Engineer: Which surface of the bacterial cation tolerance protein CutA does this 93-residue minibinder cover?

The target is: MENRPIIVFITAPSNEIGKKIATTLVEGKLAACVNILGPVSSIYAWEGKICDDEEVLLIAKSRSGLFENQLIPAVKAIHPYEIPEIIALPVAMGLNSYLDWVLRETETDITGSPGE

The starting binder is: NGGDEVTVTFLRRIRRPDGEEYIFVATIEDERGKELDILVFAKVEGGKIEPKKMLPVAGLSEEDERLIERNVDKVARVVKDFIREYRREEALR

Co-folded model of the target and the binder:
Amino acid sequence: MENRPIIVFITAPSNEIGKKIATTLVEGKLAACVNILGPVSSIYAWEGKICDDEEVLLIAKSRSGLFENQLIPAVKAIHPYEIPEIIALPVAMGLNSYLDWVLRETETDITGSPGE
Amino acid sequence: NGGDEVTVTFLRRIRRPDGEEYIFVATIEDERGKELDILVFAKVEGGKIEPKKMLPVAGLSEEDERLIERNVDKVARVVKDFIREYRREEALR
């Protein structure tokens, strides 16, 4: 697939854990920016019951080329859930300078390529 | 430790003007086959390799904390060995 900007949604059980994940993603250049929203109510069925948990939602701006083999493994290594919510949507349109910044902040070689 | 195994999965290398940073998932497996993952950041500055951060899952049990503590040096060694070989192979190109 194209190496394009994506929005990644990650749910975390608390603001503290959400901040740990967000900081790790930014420090590792796996996301350019992460918003943390909360509290949110997460409603789902589990073992025959309807559960209602208070969580936070992370909205990460990243690039599609990092998603499968870098971003997902990094989050799974520090996320307390066995099966964390990690899903992505492509950015259909946006302010070009912002999207360019997202791609620059998540480039594979941040010191630049060999000369050309 | 003597019965524990450590393996690493390389995620990415970030080049900076003053050096490089490498990111891994390290998997620690005890004698019973229990696995624990940690995220490792290692910096290379002036040719010196320093594992700077090891980030476990939040909310570890005391047993899991002890497993990490007794394997910190082995994780560091495995990460350093990988980076040395990675850099050697890159230099030969």

Analyst: Its strands lie across target helices bearing Thr24, Gly28, Pro73, Ala74, Ala77 and Ile78, a largely nonpolar patch, and reach the target loop around Ile110. All structures and binding effects here are model predictions, not experimental findings.

Engineer: Binder Val25 rests on target Pro73 and Ala77, and binder Leu39 on target Ala74 and Ile78. Would Val25Leu+Leu39Thr count as affinity-maturing?

Analyst: No, predicted affinity erodes sharply, and no reliable pose emerges. Leucine may crowd the helix while threonine gives up nonpolar surface, but this candidate cannot separate the two.

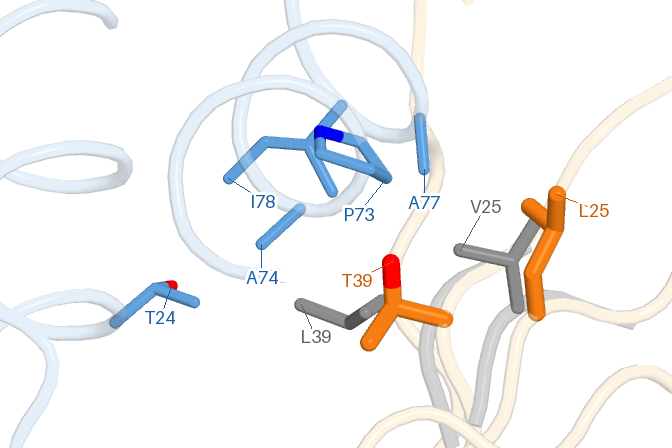
Val25Leu+Leu39Thr laid onto the earlier pose, with old side chains gray, new ones orange, and target residues including Pro73, Ala74, Ala77 and Ile78 blue. Throughout, dashed lines are the polar contacts of just the one model drawn; the description keeps to bonds found in a majority of the models.

Engineer: Arg15, on the binder's first strand, lies against target Asp109 and Thr111. Would Arg15Asn tighten or loosen the grip?

Analyst: Neither, the predictions suggest, so it is not kept. Asparagine only grazes target Ile110, implying that arginine's packing adds little here.

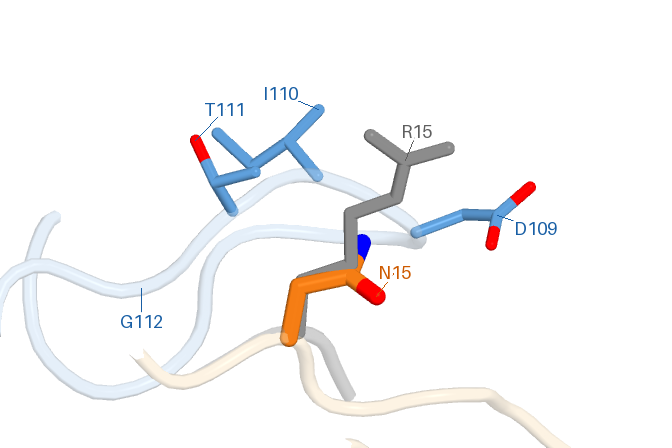
Arg15Asn beside target Asp109, Ile110 and Thr111.

Engineer: Binder Arg12 hydrogen-bonds to the backbone of target Lys29 and Glu107 and touches Leu66. Binder Phe41 covers target Thr24 and Gly28. Briefly: Arg12Val+Phe41Trp and binding?

Analyst: The pair impairs predicted binding. Valine meets target Thr108 without those hydrogen bonds, and tryptophan merely brushes target Thr24 and Glu27. Either change could be responsible.

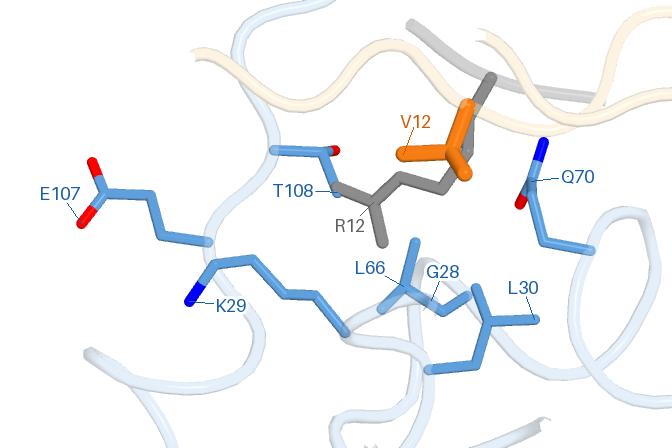
Arg12Val near target Lys29, Leu66, Glu107 and Thr108.

Engineer: Binder Leu11 sits on target Pro73 and Ala74, and binder Ile14 on target Gly28, Lys29 and Ile110. Is binding preserved, improved or reduced following Leu11Phe+Ile14Val?

Analyst: Greatly reduced in the model, with no dependable pose. The ring may be too bulky, or the valine too short.

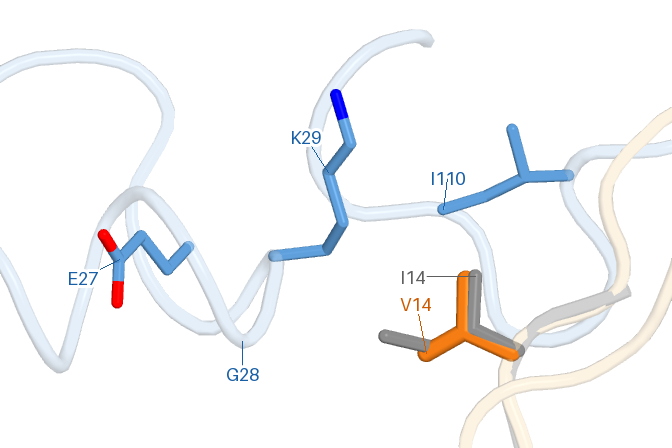
Ile14Val laid onto the earlier pose, near target Gly28, Lys29 and Ile110.

Engineer: Binder Arg16 skims target Glu27, while Val57, in a binder loop, contacts target Ile78, His79 and Pro80. Would Arg16Tyr+Val57Pro disrupt binding?

Analyst: No, it enhances predicted binding and becomes the running best. Tyrosine settles on target Ile110, proline keeps target Ile78, and binder Arg15 gains a salt bridge to target Asp109. The new contacts or a stiffer loop could help, though neither substitution can be credited alone.

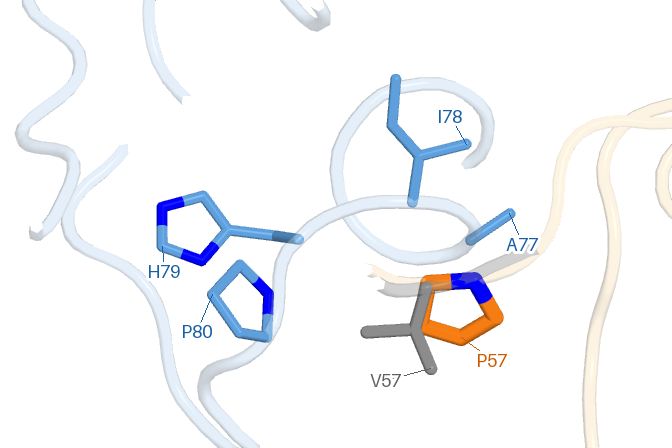
Val57Pro beside target Ile78, His79 and Pro80.

Engineer: Binder Ile14 and Ile23 both cover target Gly28, with Ile14 also on target Lys29. Is Ile14Gln+Ile23Gln stronger or weaker than the running best?

Analyst: Much weaker, as computed, although both glutamines hydrogen-bond to target backbone: Gln14 at Glu107 and Thr108, Gln23 at Gly28. Those bonds probably cannot repay the lost nonpolar packing and the cost of stripping water from the amides.

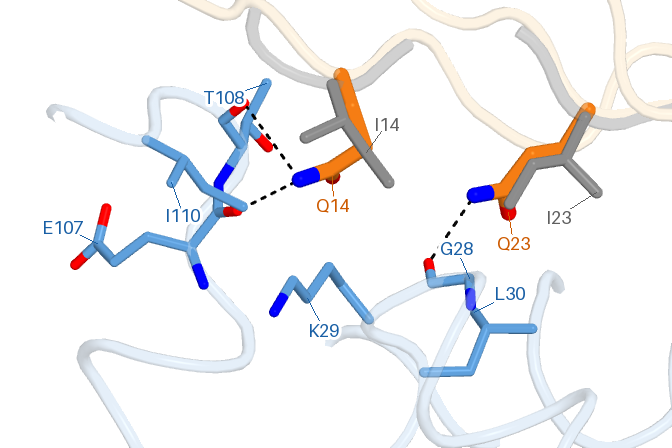
Ile14Gln+Ile23Gln near target Gly28, Glu107 and Thr108.

Engineer: Pro17, in a binder loop, lightly touches target Ile110 and Thr111. Would Pro17Lys mature affinity?

Analyst: No, modelled affinity erodes. Lysine grazes those residues and target Gly112, and binder Ile14 picks up target Ile110. These contacts do not explain the decline; perhaps proline holds the loop's shape.

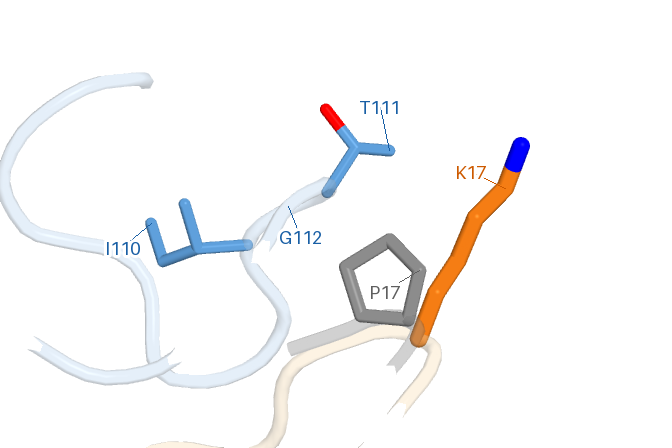
Pro17Lys beside target Ile110, Thr111 and Gly112.

Engineer: Binder Ala58 contacts target Ile17 and Pro80 and shares a backbone hydrogen bond with target Ile78. Would Ala58Gly tighten or loosen the grip?

Analyst: Likely neither, by prediction, and alanine stays. Glycine makes only faint contact with target Lys20, Ile78 and Pro80, so the methyl group seems dispensable.

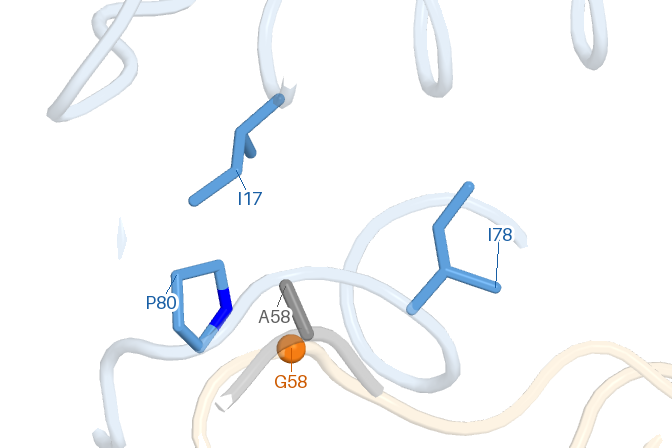
Ala58Gly near target Ile17, Ile78 and Pro80.

Engineer: Besides covering target Pro73 and Ala74, binder Leu11 now hydrogen-bonds through its backbone to target Gln70. Briefly: Leu11Ser and binding?

Analyst: It severely impairs predicted binding, leaving no trustworthy pose. Small, polar serine probably cannot cover that nonpolar spot.

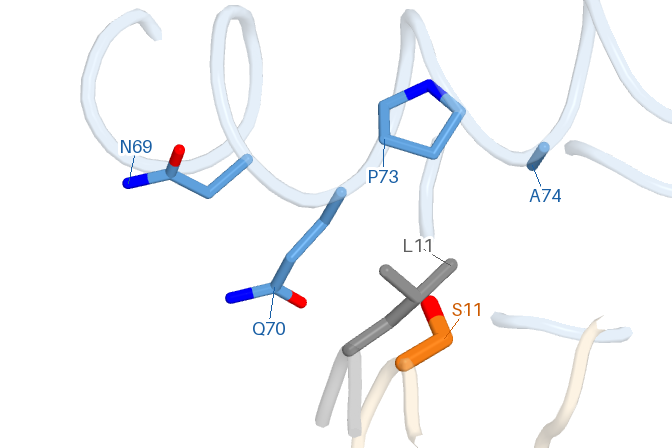
Leu11Ser near target Gln70, Pro73 and Ala74.

Engineer: Binder Arg12 now bonds to the backbone of target Lys29 and Thr106, still against Leu66. Binder Pro17 skims target Ile110 and Thr111. Is binding preserved, improved or reduced following Arg12Met+Pro17Gln?

Analyst: Sharply reduced in the prediction, and the binder has no convincing placement. Methionine is long but cannot donate arginine's hydrogen bonds; losing proline may also contribute.

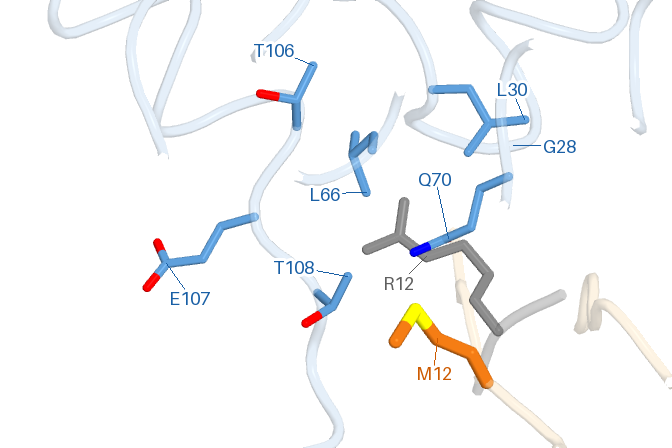
Arg12Met near target Leu66, Gln70 and Thr106.

Engineer: Would Leu11Gly, removing the binder side chain over target Pro73 and Ala74, disrupt binding?

Analyst: Yes, modelled binding is badly disrupted, with no settled pose. Taken with serine, this points to a need for leucine's nonpolar bulk, though glycine may also destabilize the strand.

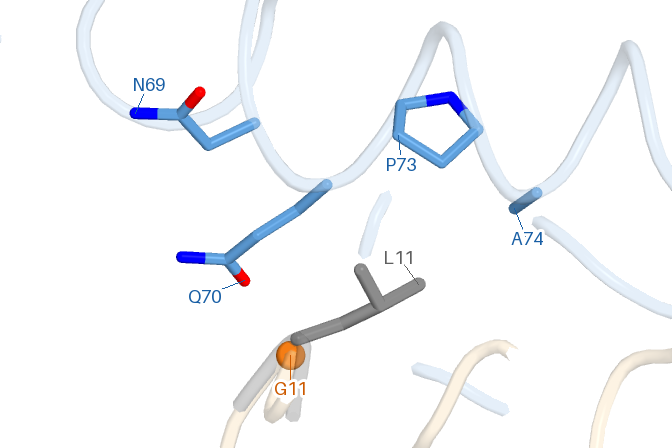
Leu11Gly near target Gln70, Pro73 and Ala74.

Engineer: Back to Val25, on the binder's second strand against target Pro73 and Ala77. Is Val25Leu alone stronger or weaker than the running best?

Analyst: Far weaker, by prediction. Leucine hardly touches either residue. Binder Leu11 also loses its bond to target Gln70 and its contact with Ala74, and binder Pro57 leaves target Ile78. The longer side chain seems to prop the surfaces apart.

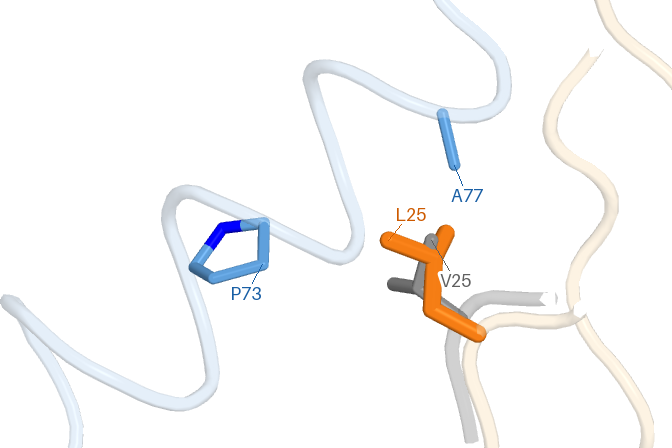
Val25Leu facing target Pro73 and Ala77.

Engineer: Would Arg12His, replacing the binder's link to target Leu66 and the Lys29 and Thr106 backbone, be affinity-maturing?

Analyst: No, computed affinity falls steeply. Histidine lies against target Leu30, Gln70 and Thr108 but makes neither hydrogen bond. This single substitution suggests that arginine's reach and its donors to backbone carbonyls matter.

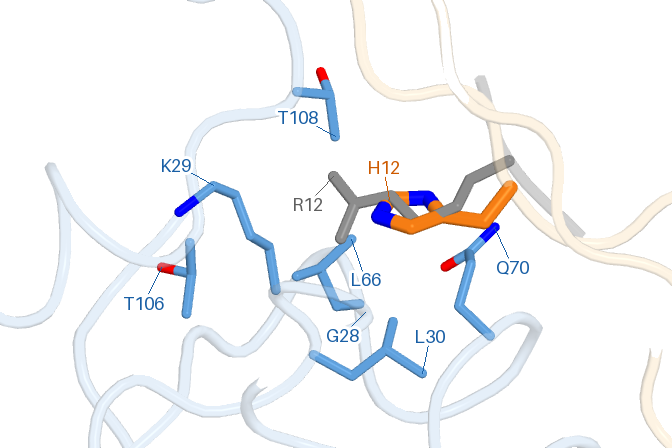
Arg12His among target Lys29, Leu30, Gln70, Thr106 and Thr108.

Engineer: Arg12Leu+Phe41His changes that same arginine and the binder ring over target Thr24 and Gly28. Would it tighten or loosen the grip?

Analyst: Loosen it greatly, the model indicates, with no credible pose. Leucine's side chain cannot hydrogen-bond, and histidine is smaller and more polar than phenylalanine. Their shares of the loss are unresolved.

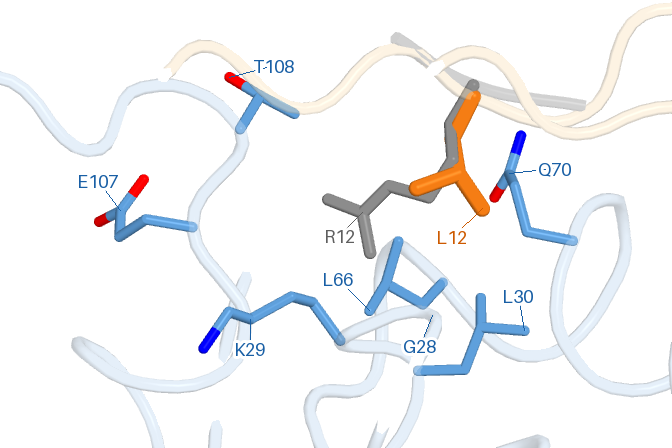
Arg12Leu laid onto the earlier pose, near target Lys29, Leu66 and Glu107.

Engineer: Pro56, in a binder loop, hydrogen-bonds through its backbone to target Lys20. Briefly: Pro56Ala and binding?

Analyst: It improves predicted binding, making this candidate the running best. Alanine keeps that bond. Binder Leu11 gains packing on target Gln70 and binder Pro57 on target Ala77, although binder Ala58 loses its backbone bond to target Ile78. Replacing one of two consecutive prolines may let the loop seat better.

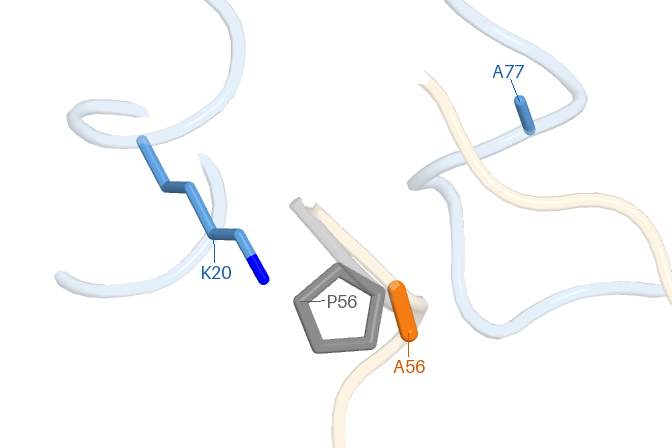
Pro56Ala near target Lys20 and Ala77.

Engineer: Binder Tyr16 leans on target Ile110. Is binding preserved, improved or reduced following Tyr16Val?

Analyst: Roughly preserved, as predicted, and tyrosine stays. Valine has no lasting target contact, binder Arg15 loses backbone bonds to target Thr108 and Ile110, and binder Arg12 switches from target Thr106 to Glu107. This edge appears adaptable, and the ring inessential.

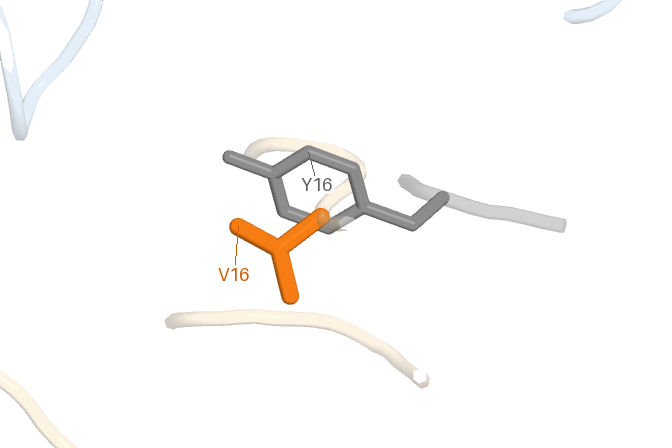
Tyr16Val with the old binder laid onto the new pose and no target residue close enough to draw.

Engineer: Which candidate is best overall?

Analyst: The one carrying Arg16Tyr+Pro56Ala+Val57Pro, predicted to bind far better than the start, with a confidently modelled interface.

Its sequence is: NGGDEVTVTFLRRIRYPDGEEYIFVATIEDERGKELDILVFAKVEGGKIEPKKMLAPAGLSEEDERLIERNVDKVARVVKDFIREYRREEALR

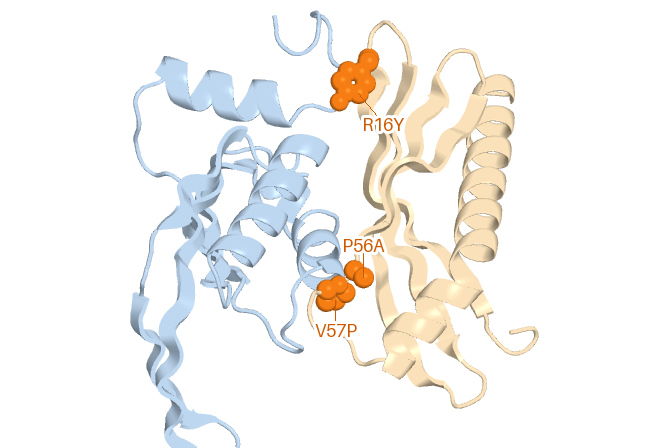
The final complex, target pale blue and binder pale orange, with Arg16Tyr+Pro56Ala+Val57Pro as orange spheres.

Engineer: What does this target want from a binder?

Analyst: The predictions favor closely fitted nonpolar side chains over the target's Pro73 helix, especially binder Leu11 and Val25, along with binder Arg12 reaching the target backbone. Binder Ile14, Ile23, Leu39 and Phe41 complete the nonpolar face, though the evidence for them comes only from paired substitutions. In the binder's loops, the predictions favor Pro17, and Ala56 beside Pro57, while positions 15, 16 and 58 each tolerate a smaller residue. They argue against stripping bulk from Leu11, lengthening Val25, replacing Arg12, or trading nonpolar cover over target Gly28 for polar side chains.